The target was the bacterial small ribosomal subunit protein uS17.

Target sequence: MRGYVVSDKMDKTIVVEVEDRVKHALYGKVLRRNKKIKAHDEENSAGIGDLVIISETRPLSATKRFRLVEIVEKAK

Starting antibody Fv, numbered sequentially along each chain: VH: QVQLQQSGAELSKPGASVKMSCKASGYNFSVYGMHWIKQRPGQGLEWIGYIVQRFSWIEYNQNFKDKATLTADKSSSTAYMELSSLTSEDSAVYYCARFLIRDKYWGQGTTLTVSS VL: DIQLTQSPSSLAVSAGDNVTMSCKSSQSVLYYLMNKNFLAWYQQKPGQSPKLLIYWASTRASGVPDRFTGSGSGTDFTLTISRVQVEDLAIYYCHQQYYLTTFGGGTKLEIK

Backbone model:
Amino acid sequence: MRGYVVSDKMDKTIVVEVEDRVKHALYGKVLRRNKKIKAHDEENSAGIGDLVIISETRPLSATKRFRLVEIVEKAK
Amino acid sequence: QVQLQQSGAELSKPGASVKMSCKASGYNFSVYGMHWIKQRPGQGLEWIGYIVQRFSWIEYNQNFKDKATLTADKSSSTAYMELSSLTSEDSAVYYCARFLIRDKYWGQGTTLTVSS
Amino acid sequence: DIQLTQSPSSLAVSAGDNVTMSCKSSQSVLYYLMNKNFLAWYQQKPGQSPKLLIYWASTRASGVPDRFTGSGSGTDFTLTISRVQVEDLAIYYCHQQYYLTTFGGGTKLEIK
């Protein structure tokens, strides 16, 4: 799952904005929405604006079920 | 400067294994993917797979899943690819590469010759 | 898997000509959140590693002459070389990073 880091304020945790595609029930239209996912970043490797890959992992907390697996581009 | 320095040419016999290396410098090796690409003489580029050392993340092209094994060593900033059960079809130049979206760097290539 | 199909497989032109080559993707490589196509073009001269020419379909890499132009979006992409020079003798590859990574089969450019 690919997205942008929008927050890195929490230790070992990033918030990643990803595309969320939702099909409209009545008309079959695909709606494109963004959603935010918390991901584990054990070594605080990613920063705001970075393009990253996150992957589902065993639950780390009630709201953290993803981890950072790659940085694809740095913001600058 | 980013540099990817690959190990030297290899001459191997059918059925053997070979392990080649790619030493990275000029960037934080551990957080980015290291890709491996095969190019047989006069042929196109064929992606093998990639590894991200820090996150223990590996992806393979399905065609290479039983042929190639990718590893990496943080302390030496070196990625490795081992090719097993060599045949003449494995004779090629093998590149390592760092594929960020905006910045793409290639090693100089390692030539493998498999001859009976 | 995303397949990239390049055409033509080869072409020969005179120095000073303009050339156009195509790369077609089996699926869109447009990343909606960035509005960027994850498609690159490479030049590979004999005996050398590939060299990046274009990323994001149309952005020239540092040091690439402006006679190299990338265009297109989604599934259809074009590399144009204006006023071809003798040193442009190479094989040109397209490369996608939208889903894992794949390369096109290449277009060989020869100079008469």

All structures and outcomes described here were computed, and no affinity was measured.

The first variant, VL Tyr31Phe, left predicted binding about the same. In CDR-L1, the tyrosine had rested against target Arg2 and Leu51 and hydrogen-bonded to the Arg2 backbone. Phenylalanine kept the packing but lost the bond, while VL Gln97 gained a backbone hydrogen bond to target Arg2. The hydroxyl therefore seemed dispensable, or its loss was compensated. The starting design remained the running best.

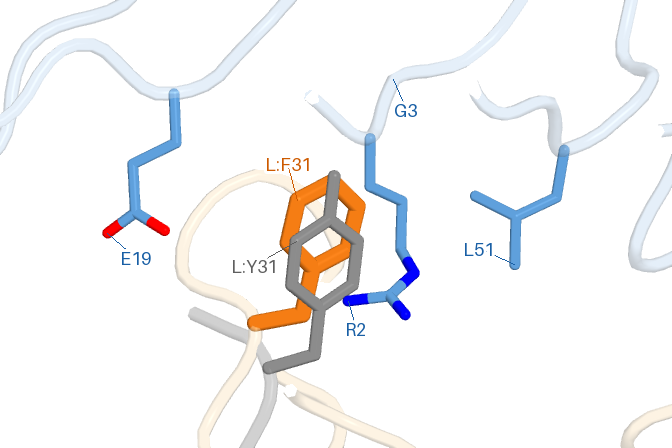
VL Tyr31Phe is shown with target Arg2, Gly3, Glu19 and Leu51, with the old side chain in gray, the new one in orange and target residues in blue. The close-ups each come from a single predicted structure, whose polar contacts are dashed; the discussion ignores those that don't recur across predictions.

VH Tyr32Gly + VL Leu33Val made predicted binding far weaker. The CDR-H1 tyrosine had packed against target Ile71 and Lys74, and the CDR-L1 leucine against target Val18 and Glu19. The variant could not be placed reliably on the target. Trimming both side chains may have removed too much contact surface, but their separate effects were unknown.

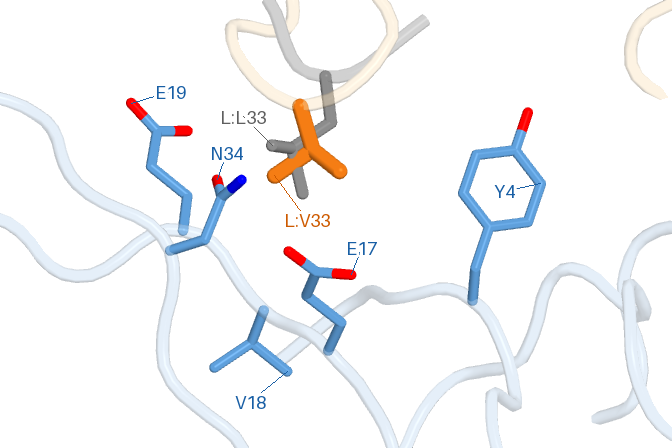
VL Leu33Val is shown near target Val18, Glu19 and Asn34.

VH Val31Trp + VL Leu33Asn was predicted to bind far more weakly. The valine, in CDR-H1, had touched target Ile71, and the variant gave no dependable model of new contacts. Tryptophan may have crowded that site, or polar asparagine may have been a poor replacement for leucine beside target Val18. Neither mutation could be blamed alone.

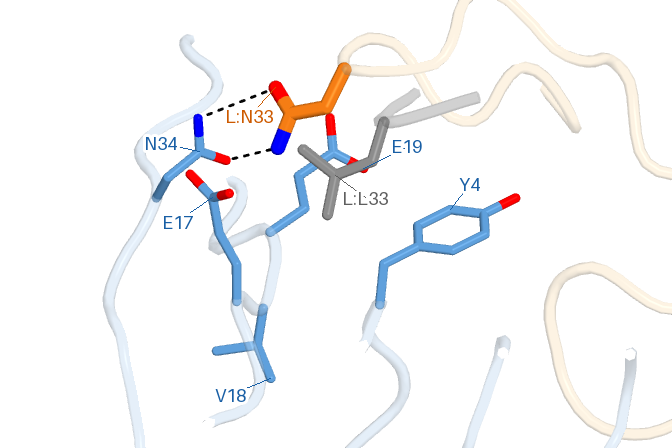
VL Leu33Asn is shown near target Val18, Glu19 and Asn34.

With VH Gly33Asn, predicted binding was much weaker. This CDR-H1 glycine had only grazed target Glu70, yet its replacement left the binding arrangement uncertain. Lost contacts hardly explained the result. Glycine may have been needed because space was tight or because the loop required its backbone freedom.

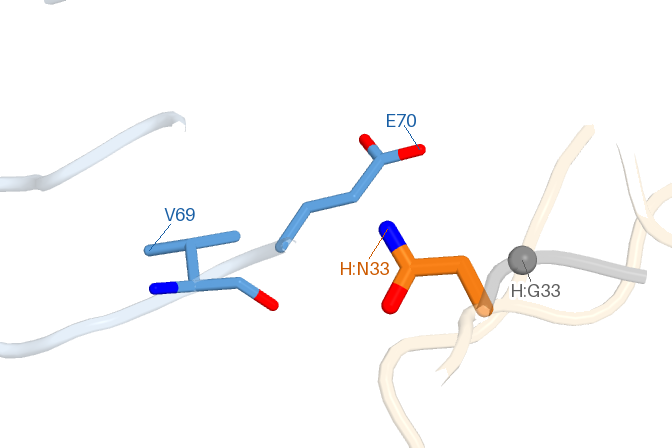
VH Gly33Asn is shown beside target Val69 and Glu70.

VH Arg54Met, in CDR-H2, made little difference to predicted binding. Arginine had formed a salt bridge with target Glu43 and a hydrogen bond to target Ser45, whereas methionine retained only the packing against Glu43. Those polar interactions apparently added little, perhaps because water competed for them. The starting design was still the running best.

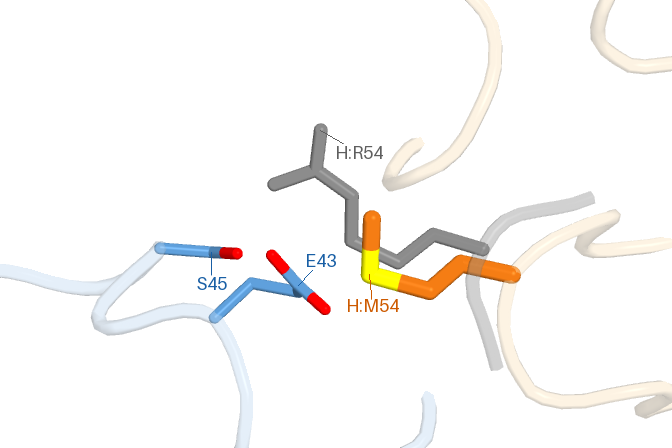
VH Arg54Met is shown with target Glu43 and Ser45.

The VH Arg102Ser variant was predicted to bind more tightly. In CDR-H3, arginine had lain against target Glu73, formed a salt bridge with it and hydrogen-bonded to the backbone of target Lys74. Serine gave up these contacts, but kept the backbone hydrogen bond to Glu73 and added one from its side chain. Elsewhere, VL Leu33 lost its packing against target Glu19. A short polar group may have suited Glu73 better than a long, flexible one that is costly to immobilize. This variant became the running best.

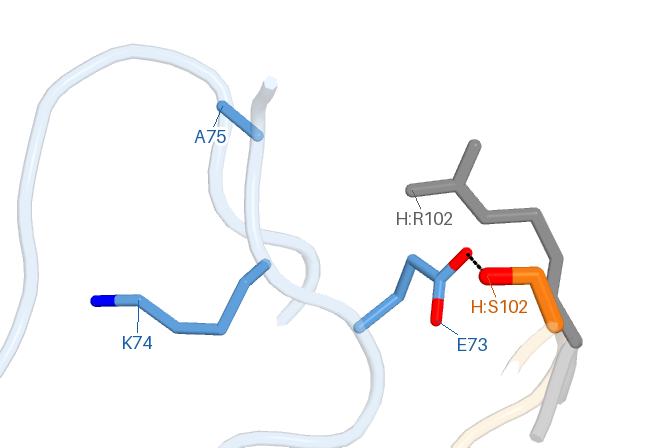
VH Arg102Ser is shown with target Glu73, Lys74 and Ala75.

Adding VH Phe55Ala strengthened predicted binding. The CDR-H2 phenylalanine had covered target Leu68, Val69 and Glu70. Alanine packed only against Val69, but preserved the backbone hydrogen bond to target Arg67. VH Ser30 gained a hydrogen bond to target Glu43, VH Val31 met target Ser45, and VL Tyr31 made contact with target Leu51, while VH Arg54 lost its salt bridge and hydrogen bond. Removing the ring may have let the loops settle more favorably. The mutation was carried forward.

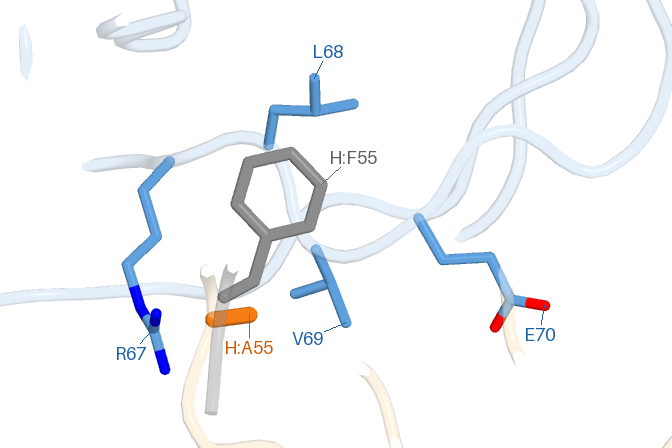
VH Phe55Ala is shown against target Arg67, Leu68, Val69 and Glu70.

Predicted binding was essentially unchanged by VH Ser30Arg in CDR-H1. A salt bridge replaced the serine's hydrogen bond to target Glu43, and VH Arg54 regained its bridge to that glutamate, but framework residue VH Lys74 lost its own. The positive side chains appeared to compete for one carboxylate, and the mutation was not kept.

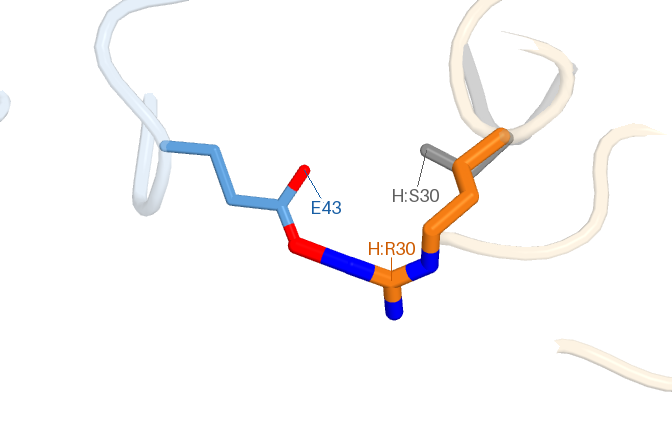
VH Ser30Arg is shown with target Glu43.

VH Tyr50Val weakened predicted binding and was set aside. The CDR-H2 tyrosine had both packed against target Glu70 and hydrogen-bonded to it, whereas valine made no persistent contact. A new backbone hydrogen bond from VH Gly33 to Glu70 evidently did not compensate. The site seemed to need the reach of tyrosine, its hydroxyl, or both.

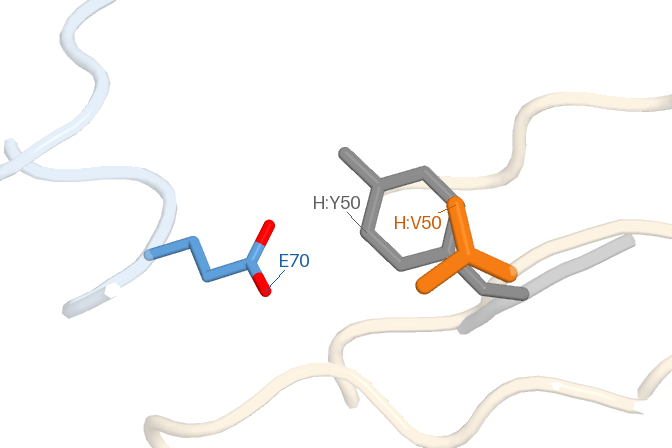
VH Tyr50Val is shown with target Glu70.

For VH Asn28Lys + VL Tyr31Trp, predicted binding was stronger. In CDR-H1, asparagine had scarcely reached target Glu43 and Ser45. Lysine packed against both, forming a salt bridge with the first and a hydrogen bond with the second. In CDR-L1, tryptophan lost the tyrosine's hydrogen bond but spread over target Gly3 and Tyr4 as well as Arg2 and Leu51.

Other contacts shifted too. VL Leu33 left target Val18 for Arg32 and Arg33 and gained a backbone hydrogen bond to target Glu19. VL Tyr32 lost contact with that glutamate, and VH Ile101 lost a backbone hydrogen bond to target Glu73. Both the charge pairing and the broader ring were plausible benefits, but neither was tested alone. The two mutations entered the running best together.

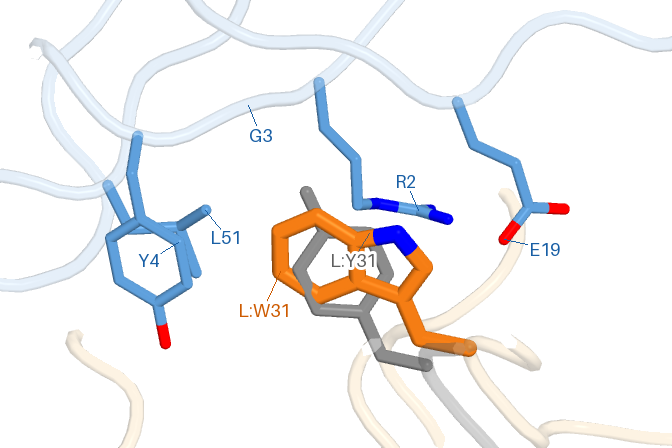
VL Tyr31Trp is shown with target Arg2, Gly3, Tyr4 and Leu51.

VL Tyr32His was predicted to bind about as tightly as the new running best and was not retained. Histidine kept the packing against target Arg32 and added a hydrogen bond to it. Meanwhile, VL Trp31 lost target Tyr4, and VL Leu33 traded packing against target Glu19 and Arg32 for Tyr4 and Val18. These gains and losses may have cancelled.

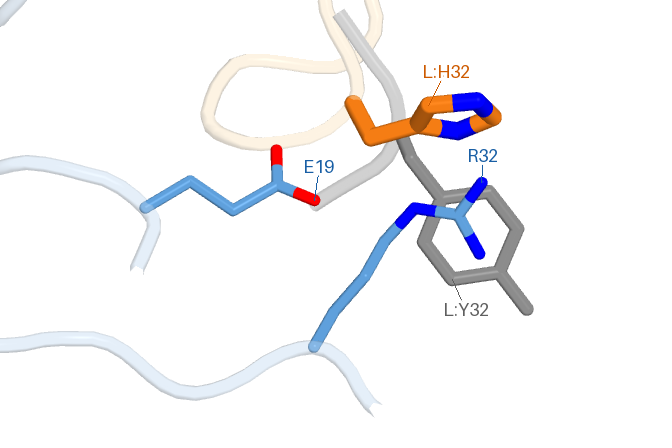
VL Tyr32His is shown with target Glu19 and Arg32.

VL Leu33Phe had no clear effect on predicted binding. Phenylalanine preserved the backbone hydrogen bond to target Glu19 and the packing against target Glu19, Arg32 and Arg33, and also reached Asn34. A larger hydrophobic side chain thus seemed to fit without benefit, and leucine stayed.

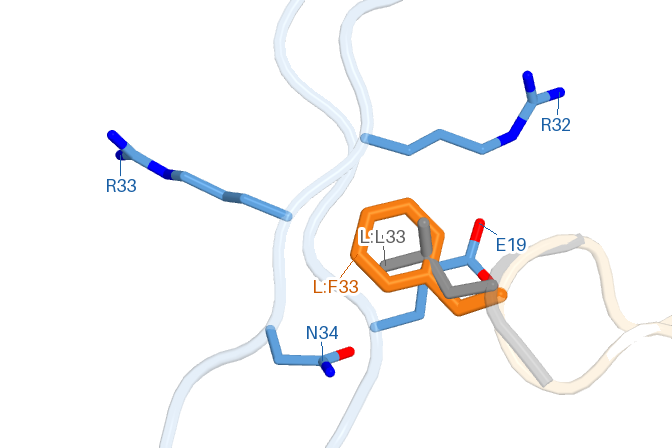
VL Leu33Phe is shown with target Glu19, Arg32, Arg33 and Asn34.

With VH Ala55Arg, the antibody was predicted to bind more weakly. The backbone hydrogen bond to target Arg67 and the contact with target Val69 disappeared, and the new arginine lay against Arg67. Repulsion between the positive charges was a likely cause, perhaps compounded by the return of bulk. Alanine was kept.

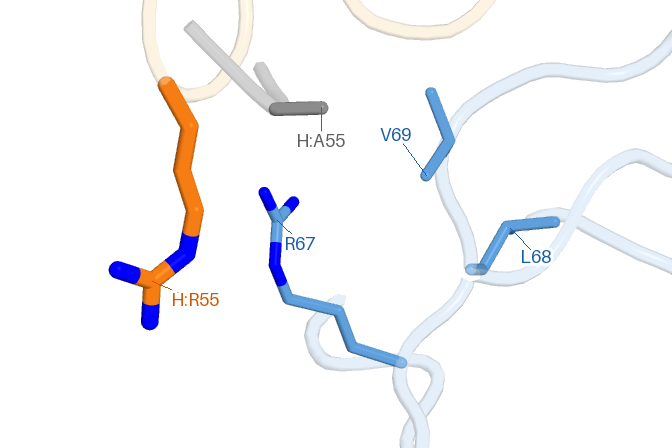
VH Ala55Arg is shown with target Arg67, Leu68 and Val69.

The combination VL Tyr32His + VL Leu33Phe roughly matched the running best in predicted binding. Histidine touched target Arg32 without the hydrogen bond. Phenylalanine lay across target Glu17, Val18, Glu19 and Asn34 without the backbone bond, and VL Tyr98 lost its packing against target Arg2. Two individually neutral mutations thus remained neutral together, and neither was adopted.

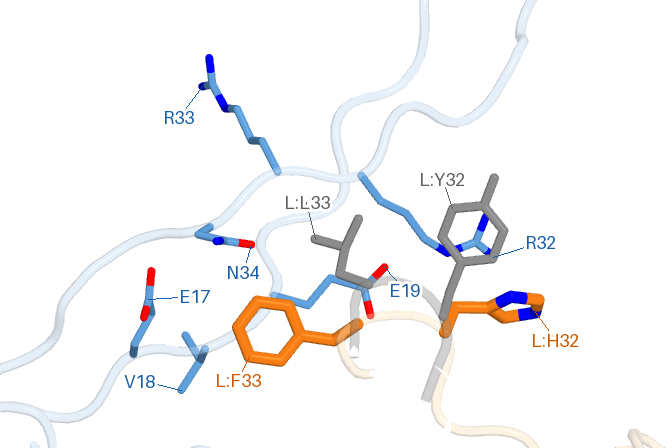
VL Tyr32His + VL Leu33Phe is shown with target Glu17, Val18, Glu19, Arg32, Arg33 and Asn34.

VL Tyr32His + VL Gln97Ser left predicted binding much as it was. Histidine again added a hydrogen bond to target Arg32, while serine in CDR-L3, like glutamine before it, only brushed target Arg2. VL Trp31 lost target Tyr4, and VL Leu33 moved from target Arg32 and Arg33 to Tyr4 and Val18. CDR-L1 appeared to have several comparable arrangements, and the running best stood.

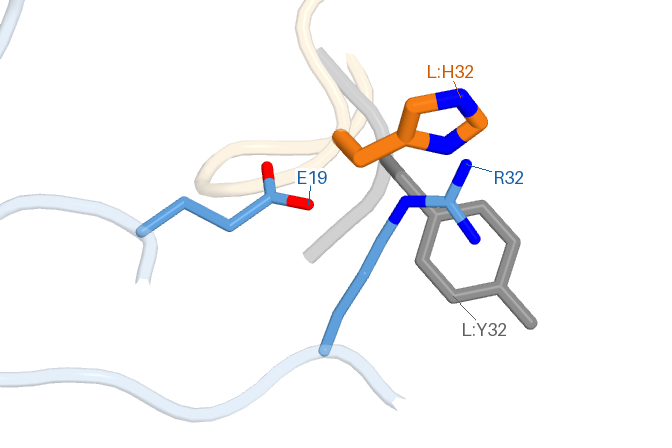
VL Tyr32His is shown beside target Glu19 and Arg32.

The best design overall carried VH Asn28Lys + VH Phe55Ala + VH Arg102Ser + VL Tyr31Trp. It was predicted to bind far more tightly than the starting design, and its interface was modelled with confidence.

Final sequence: VH: QVQLQQSGAELSKPGASVKMSCKASGYKFSVYGMHWIKQRPGQGLEWIGYIVQRASWIEYNQNFKDKATLTADKSSSTAYMELSSLTSEDSAVYYCARFLISDKYWGQGTTLTVSS VL: DIQLTQSPSSLAVSAGDNVTMSCKSSQSVLWYLMNKNFLAWYQQKPGQSPKLLIYWASTRASGVPDRFTGSGSGTDFTLTISRVQVEDLAIYYCHQQYYLTTFGGGTKLEIK

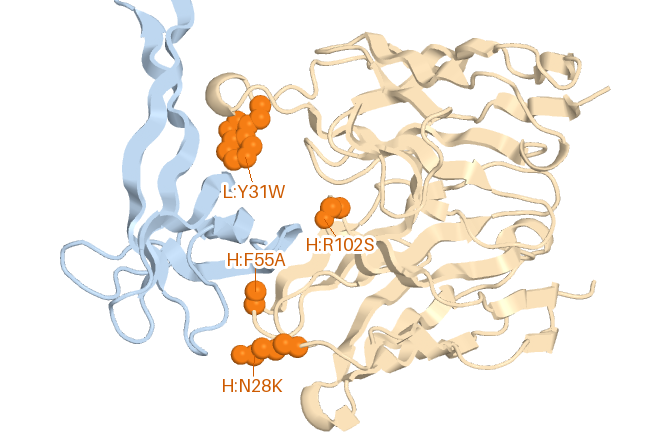
The final complex is shown with the target in pale blue, the binder in pale orange and the side chains that differ from the start as orange spheres.

The predictions favored a binder whose VH loops followed the target from Arg67 to Lys74. This meant tyrosine at VH 50 to reach target Glu70, a small side chain at VH 55 beside target Val69, and a short hydrogen-bonding one at VH 102 for target Glu73. VH Val31 and Ile101 added backbone hydrogen bonds to target Ile71 and Val72, respectively. Lysine at VH 28, facing target Glu43, and a broad aromatic ring at VL 31, over target Arg2 to Tyr4 and Leu51, were favored as a pair. VL 32 accepted tyrosine or histidine, and VL 33 leucine or phenylalanine.

The predictions disfavored replacing VH Gly33 with asparagine, shortening VH Tyr50, and placing a positive charge beside target Arg67. They also penalized a smaller or polar residue at VL 33 when combined with a drastic size change at VH 31 or 32. A further positive side chain near target Glu43 brought no predicted gain when it displaced an existing salt bridge.